Shaping a nanobody against an HTH iclR-type protein

The surface this nanobody covers has two main parts: a helix near the target's N-terminus, carrying both charged and greasy side chains, and an aromatic-rich stretch near its C-terminus. The target is an HTH iclR-type domain-containing protein from Thermoprotei, possibly just one domain of it.

Target sequence: MDLDEDHKAILDVLSKYGELNITRIVRYTGLHFRTVTRKLKDLVVNGYVEERRYGRLRLYRIKGKPWGYEMFSP

Starting nanobody: QVQLVESGGGLVQAGGSLRLSCVVSGSNFDLYYKGWYRQAPGKQRELVAAISLSGITKYVDSVKGRFTISKDNAKKTVYLQMNSLKPEDTADYFCNLRSIFDSRDEVWGQGTQVTVSS

Folding the sequences together gives this model.
Amino acid sequence: MDLDEDHKAILDVLSKYGELNITRIVRYTGLHFRTVTRKLKDLVVNGYVEERRYGRLRLYRIKGKPWGYEMFSP
Amino acid sequence: QVQLVESGGGLVQAGGSLRLSCVVSGSNFDLYYKGWYRQAPGKQRELVAAISLSGITKYVDSVKGRFTISKDNAKKTVYLQMNSLKPEDTADYFCNLRSIFDSRDEVWGQGTQVTVSS
């Protein structure tokens, strides 16, 4: 798939904070809830992001062993 | 296979400017963190600047306010604009890509020399 700026913003936030729910992703990216929901679905379907369920709670993280935001830390 | 080609290095007088370019081929450019590193003779390679997927940047303190990292996703190119150059900036400059998925998926260029004369 082609990644747009919204996809990249979500991937950066997940890279920085790790596993997050949609509300946190919305807050950290500044994107509208419907945009985040749609873009997360794209990322999960295409294998970039994992969705994990804990009851009714849905959490998202980058698939694999992410590099993390650590290269940007002093 | 991913390949990086750096260009834009050279000899410049102190106070001058250079713009380094790193053209990326053979990969999904958008799925890598991008960085510029440098290595002076007798010193360890150090991070100079990095840029995230969405454009968040980081700089080593010694270059803040003077260097700017940027990217052009359409051209699959990473840039380093270097202004107010000092002799201390003399080094071999390397482009680096690191996958967001796997830290072992890292690519280096062959480097471009920057020499700043006093």
């Amino acid at each position: 798939m082609d990644l747009d700026e919204d996809h990249k913003a979500i991937l950066d936030v997940l890279s920085k904070y790790g596993e997050l729910n949609i509300t946190r992703i919305v807050r950290y990216t500044g994107l509208h809830f419907r945009t985040v929901t749609r873009k997360l679905k794209d990322l999960v379907v295409n294998g970039y992001v994992e969705e994990r369920r804990y009851g009714r709670l849905r959490l998202y993280r980058i698939k694999g062993k992410p590099w993390g935001y650590e290269m940007f830390s002093p | 296979q991913v390949q990086l080609v750096e260009s834009g290095g050279g000899l410049v007088q102190a106070g001058g400017s250079l713009r380094l370019s790193c053209v990326v081929s053979g990969s999904n450019f958008d799925l890598y963190y991008k960085g510029w590193y440098r290595q002076a003779p007798g010193k360890q390679r150090e991070l100079v600047a990095a840029i995230s997927l969405s454009g968040i940047t980081k700089y080593v303190d010694s270059v803040k306010g003077r260097f700017t990292i940027s990217k052009d996703n359409a051209k699959k190119t990473v840039y380093l604009q270097m202004n107010s150059l000092k002799p201390e900036d003399t080094a071999d400059y390397f482009c680096n890509l690191r996958s967001i998925f796997d830290s072992r998926d890292e690519v280096w260029g062959q480097g471009t020399q920057v020499t700043v004369s006093s």

All structures and binding outcomes here are computed, not measured. Residues are numbered sequentially along each chain, with no antibody scheme. Each step makes changes to the running best, which at first is the starting nanobody.

Step 1 makes S52N and S54G in CDR2. Both serines hydrogen bond to the target's D12, while S52 also rests on its F72 and S54 on its K8 and A9. Applied to this binder, the pair is predicted to be very detrimental to binding. No reliable bound arrangement emerges. The small hydroxyls probably suit the D12 carboxylate, though either change could be at fault.

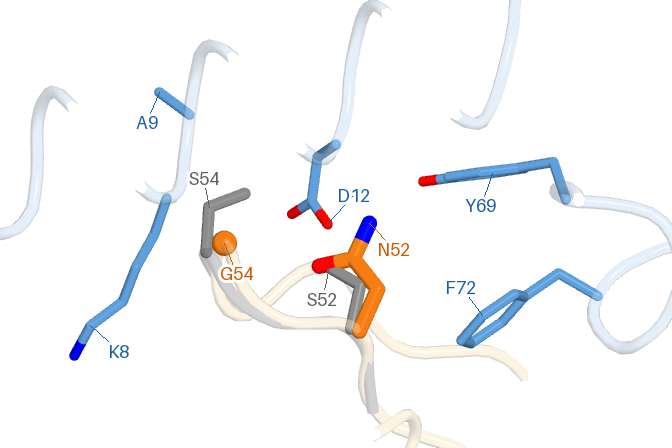
S52N and S54G laid onto the earlier pose near target K8, D12 and F72, with old side chains gray, new ones orange and target residues blue. Only one of the repeated predictions is pictured each time, with dashes for its possible hydrogen bonds; the text goes by what most predictions agree on, which may be fewer bonds.

Step 2 combines Y32S in CDR1 with S103P in CDR3. Y32 has no consistent partner, and S103 lies against the target's W67. The variant is expected to lose affinity. P103 meets the target's Y69 instead, and the binder's D30 and S54 stop packing on target K8 and A9. Proline's rigid backbone may reshape the loop, but Y32S could also contribute.

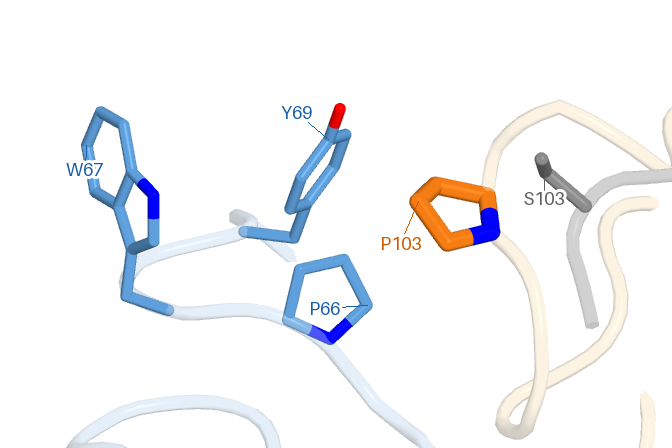
S103P with target P66, W67 and Y69.

Step 3 is I100L in CDR3, where the isoleucine touches the target's L11. The change likely favors complex formation, and it joins the running best. Leucine keeps L11 and also reaches the target's I62. It is the same size as isoleucine but branches farther from the backbone, which may fit this greasy patch better.

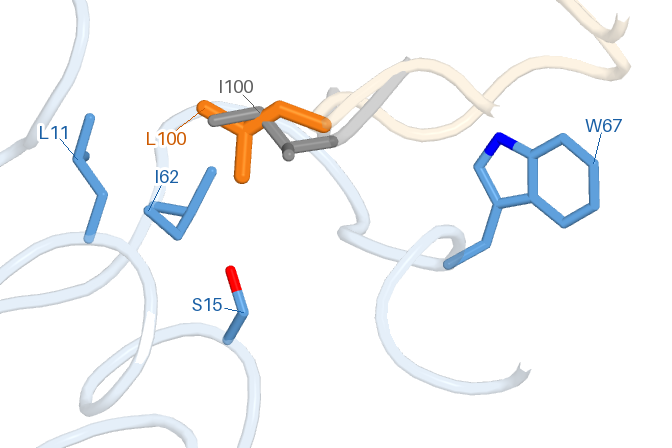
I100L with target L11, I62 and W67.

Step 4 makes S99N and S103Y in CDR3. S99 has a backbone hydrogen bond to the target's W67, which S103 now only grazes. Basically, the pair pushes predicted binding sharply downward. N99 keeps its bond, and Y103 packs on target K65 and W67, bonding backbone to backbone with K65. Farther away, the binder's Y33, A50 and S52 lose touch with target G68, M71 and F72, respectively. The local gain may come at the cost of the wider fit.

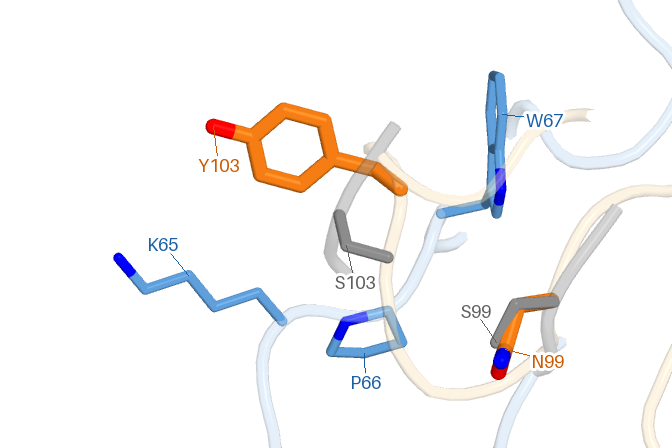
S99N and S103Y with target K65, P66 and W67.

Step 5 pairs S103Y with D105V, also in CDR3. Both old residues only brush the target's W67. With these in place, the modelled target is engaged worse than by the running best. Y103 makes the same contacts as in step 4, and V105 stays peripheral. The binder's Y33 slips off target Y69 and its L53 packs less against D12, so the rest of the interface may again be paying.

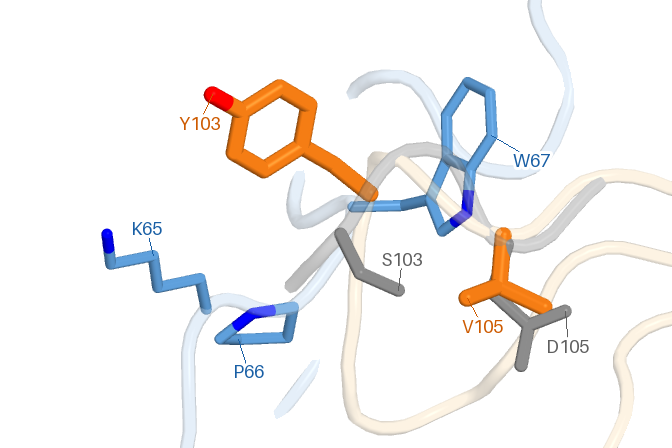
S103Y and D105V near target K65, P66 and W67, with the old binder laid onto the new pose.

Step 6 makes Y33W in CDR1 and A50N in CDR2. Y33 hydrogen bonds to the target's D12 and S15 and packs on its G68, Y69 and F72, while A50 touches its M71 and F72. The pair is predicted to be strongly detrimental to binding. W33 merely leans on S15, and N50 keeps only F72. Tryptophan lacks tyrosine's hydroxyl and asparagine puts a polar group against a greasy surface, so both are plausible culprits.

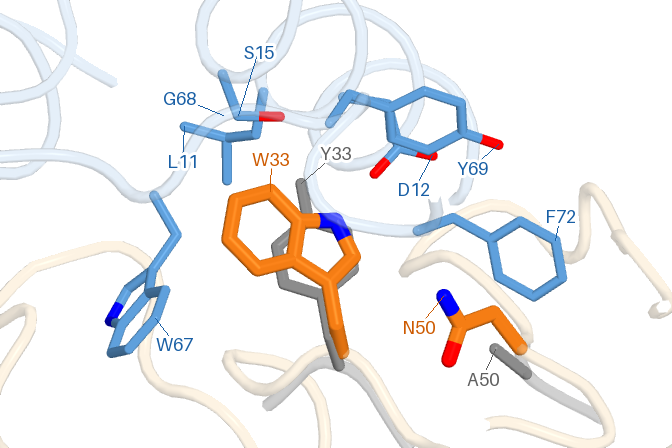
Y33W and A50N with target D12, S15, G68, Y69 and F72.

Step 7 combines S103Y with R104G in CDR3, where both old residues sit at the fringe of the target's W67. This variant is expected to gain affinity, and both changes carry forward. Y103 packs on W67, and both it and the binder's F101 bond to the backbone of target K65. This time the other contacts hold. Glycine may give the loop freedom to seat the tyrosine, although it is not tested alone.

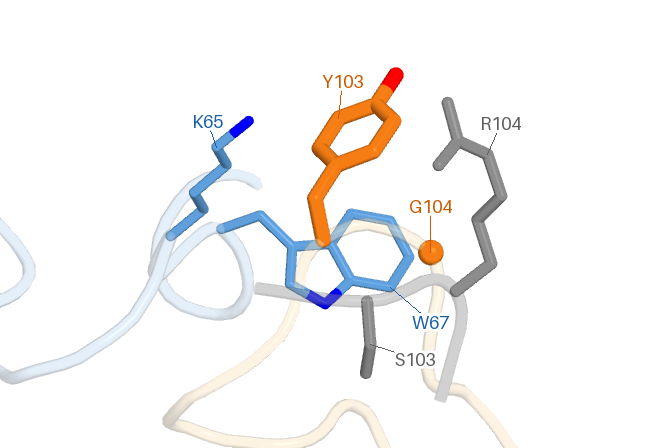
S103Y and R104G with target K65 and W67.

Step 8 is K58M in CDR2. The lysine lies along the target's F72 and hydrogen bonds to the backbone of its S73. The change likely disfavors complex formation. Methionine preserves the packing but has no amino group to make the bond, which suggests that lysine's polar tip matters here.

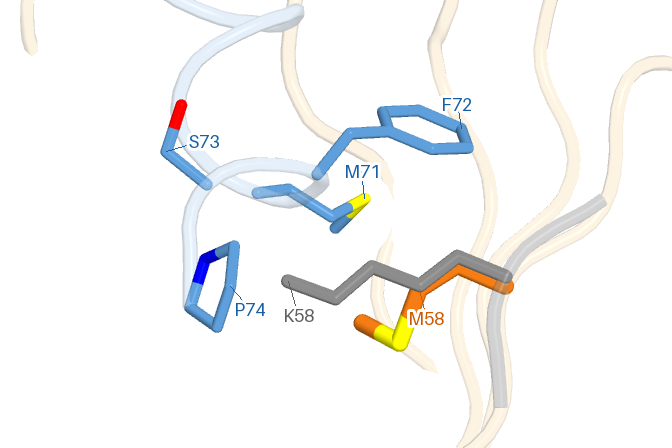
K58M with target M71, F72 and S73.

Step 9 makes K34L in CDR1 and D105V in CDR3. K34 hardly reaches the target's M71, and D105 hardly reaches its W67. Basically, the pair pushes predicted binding upward, and both enter the running best. L34 remains peripheral, but V105 and the binder's L100 form backbone hydrogen bonds to W67, and L100 packs on target P66. The binder's F101 gives up its bond to K65. CDR3 seems to settle differently, though the credit cannot be split: D105V was part of a losing pair in step 5, in a different setting.

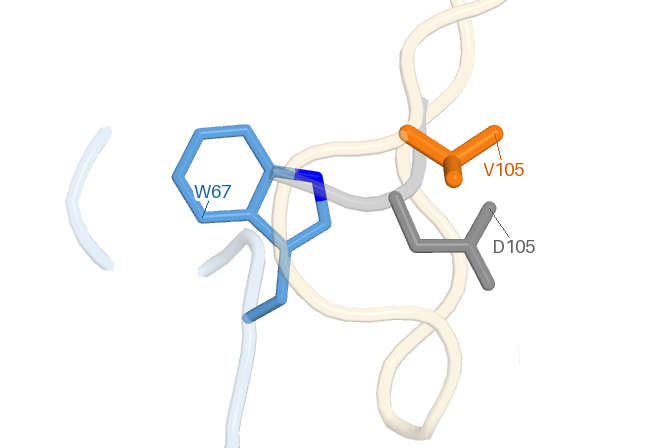
D105V with target W67.

Step 10 makes D102N and G104R in CDR3, where both old residues just skim the target's W67. With these in place, the target is predicted to be engaged far worse than by the running best. N102 packs on target K65 and bonds to its backbone, while R104 adds little. The binder's L100 leaves P66, and its V105 loses the bond to W67. Restoring arginine may cost useful flexibility, but D102N could equally be shifting the loop.

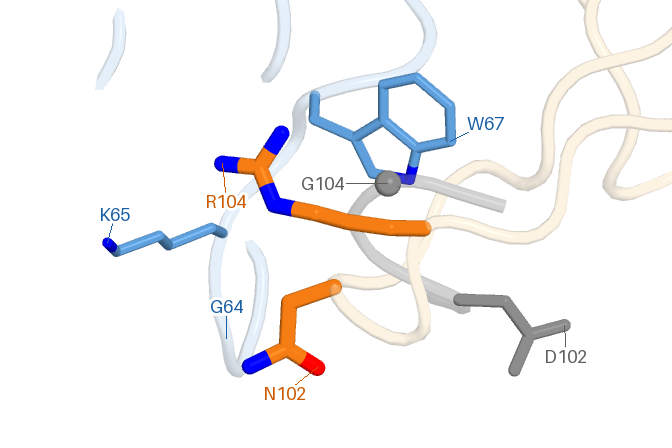
D102N and G104R near target G64, K65 and W67, with the old binder laid onto the new pose.

Step 11 makes Y33G and G35S in CDR1. Y33 links the target's D12 and S15 to its G68, Y69 and F72, whereas G35 scarcely meets its M71. Applied to this binder, the pair is predicted to be very harmful to binding. The model finds no convincing placement for the variant. Removing a ring that spans both parts of the site is the likelier cause, although G35S is not ruled out.

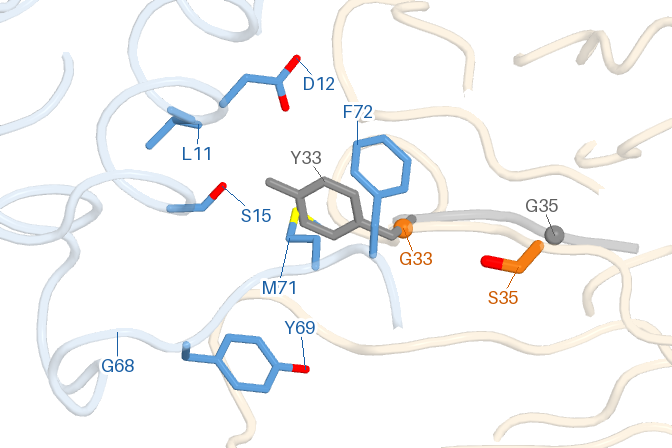
Y33G and G35S with target D12, S15, Y69, M71 and F72.

Step 12 is D30E in CDR1. The aspartate forms a salt bridge with the target's K8 and packs on both K8 and L3. The variant is expected to lose affinity. Glutamate keeps the bridge but not the packing. A few contacts appear elsewhere, while the binder's L100 loses target P66 and its V105 loses the W67 bond. Charge alone seems insufficient, with the shorter side chain fitting more snugly.

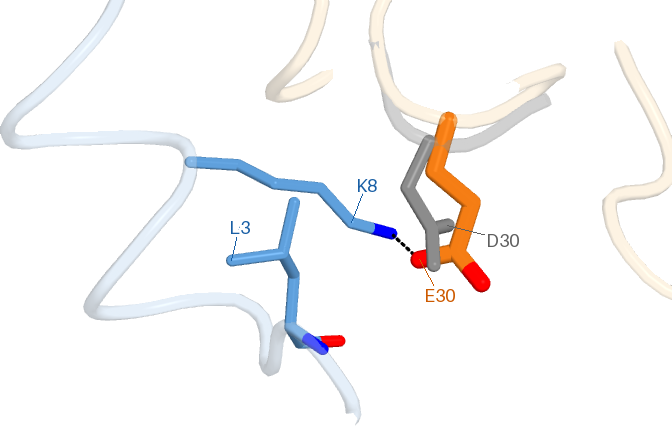
D30E with target L3 and K8.

Step 13 combines S52F in CDR2 with R98K in CDR3. S52 bonds to the target's D12 and touches its F72. R98 lies across target W67, G68 and M71 and forms a salt bridge with E70. The pair likely disfavors complex formation, and by a wide margin. F52 presses on D12 and F72 without a hydrogen bond, and K98 touches M71 and F72 without the salt bridge. Either lost polar link could explain the drop.

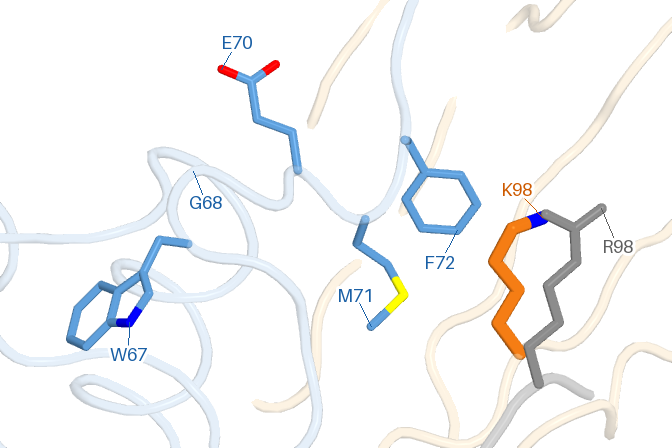
R98K with target W67, G68, E70, M71 and F72.

Step 14 makes L53P in CDR2 and F101L in CDR3. L53 packs on the target's K8, L11 and D12 and bonds to D12 through its backbone, while F101 rests on target Y48 and I62. Basically, the pair pushes predicted binding steeply downward. No dependable complex is modelled. Proline has no backbone NH to offer D12, and leucine covers less surface than phenylalanine, so both may contribute.

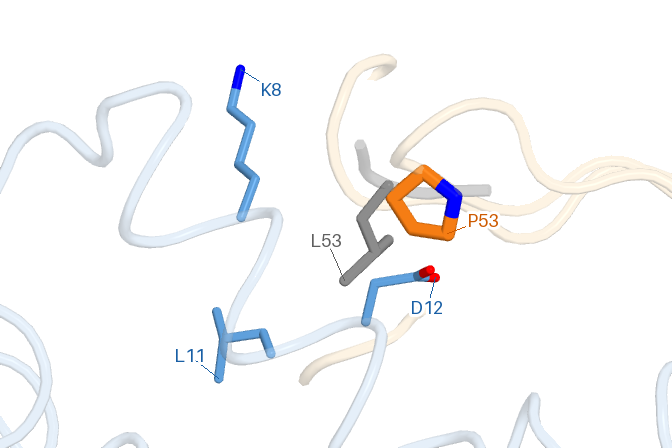
L53P with target K8, L11 and D12.

Step 15 is L100F in CDR3. The leucine touches the target's L11 and P66 and bonds backbone to backbone with its W67. With L100F in place, the modelled target is engaged far worse than by the running best. The ring contacts L11 and I62, but the binder's neighboring F101 loses I62. The backbone bonds to W67 move from binder positions 100 and 105 to 99 and 102. The larger side chain probably crowds the patch and displaces the loop.

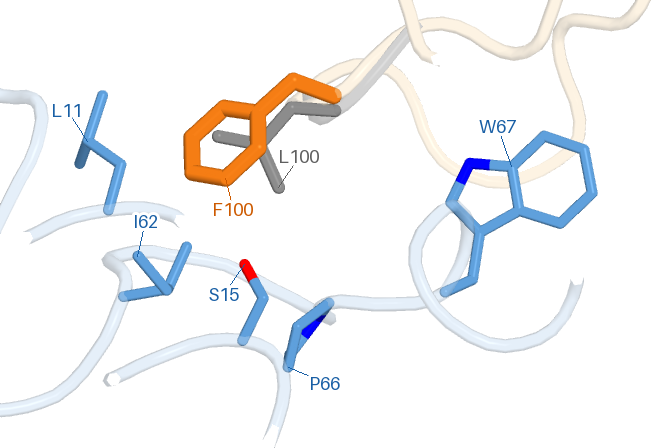
L100F with target L11, I62, P66 and W67.

Step 16 makes R98H and L100I in CDR3. R98 pairs with the target's E70 and covers its W67, G68 and M71, while L100 meets its L11, P66 and W67. The pair is predicted to be highly detrimental to binding. H98 packs on and bonds to W67 but misses E70, and I100 touches only I62. Histidine is shorter than arginine and mostly uncharged, and isoleucine already fared worse than leucine in step 3, so both are suspect.

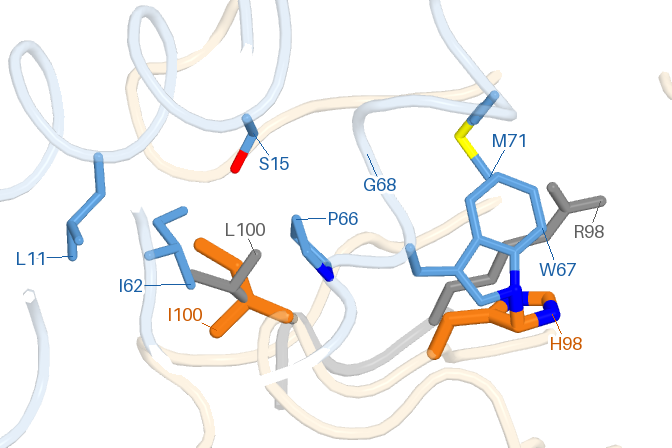
R98H and L100I with target L11, I62, P66, W67 and M71.

Step 17 is Y103V in CDR3, where the tyrosine packs against the target's K65 and W67. The variant is expected to lose a great deal of affinity. Valine only grazes W67, and the binder's L100 and V105 lose their respective links to P66 and W67. In this version of the loop, the broad ring appears to hold its neighbors in place as well as making contacts of its own.

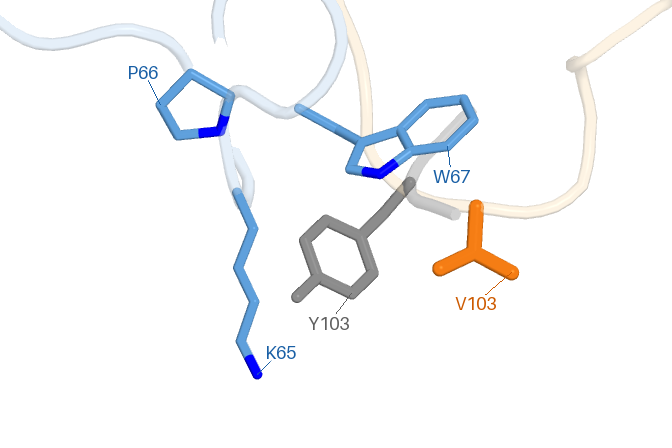
Y103V with target K65, P66 and W67.

The best design overall comes from step 9 and carries K34L, I100L, S103Y, R104G and D105V. Its modelled interface is confident, and it is predicted to bind far better than the starting nanobody.

Final nanobody: QVQLVESGGGLVQAGGSLRLSCVVSGSNFDLYYLGWYRQAPGKQRELVAAISLSGITKYVDSVKGRFTISKDNAKKTVYLQMNSLKPEDTADYFCNLRSLFDYGVEVWGQGTQVTVSS

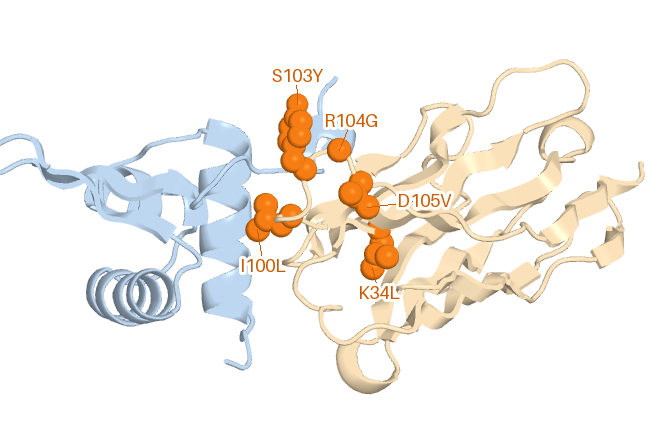
The whole final complex, with the target pale blue, the binder pale orange and the side chains that differ from the start as orange spheres.

So what does this target want? Along its N-terminal helix, the predictions favor a short acid at binder position 30 for target K8, and small hydroxyls at 52 and 54 around target D12, with L53 adding a backbone bond. They favor a tyrosine at 33 to bridge that helix and the aromatic stretch, and, on the binder's side of target M71 and F72, a small A50 and a lysine at 58 that can bond to the backbone.

In CDR3, they favor arginine at 98 for target E70, leucine at 100 for target L11 and P66, and phenylalanine at 101 for target Y48 and I62. Tyrosine at 103 suits target K65 and W67 in a loop that also has G104, and V105 arrives usefully alongside L34. The evidence is most direct at binder positions 30, 58, 100 and 103, which were changed alone. The predictions argue against lengthening the acid at 30, enlarging 100, shrinking 103, removing the polar groups that meet target D12, E70 and S73, or buying one new contact at the expense of the fit elsewhere.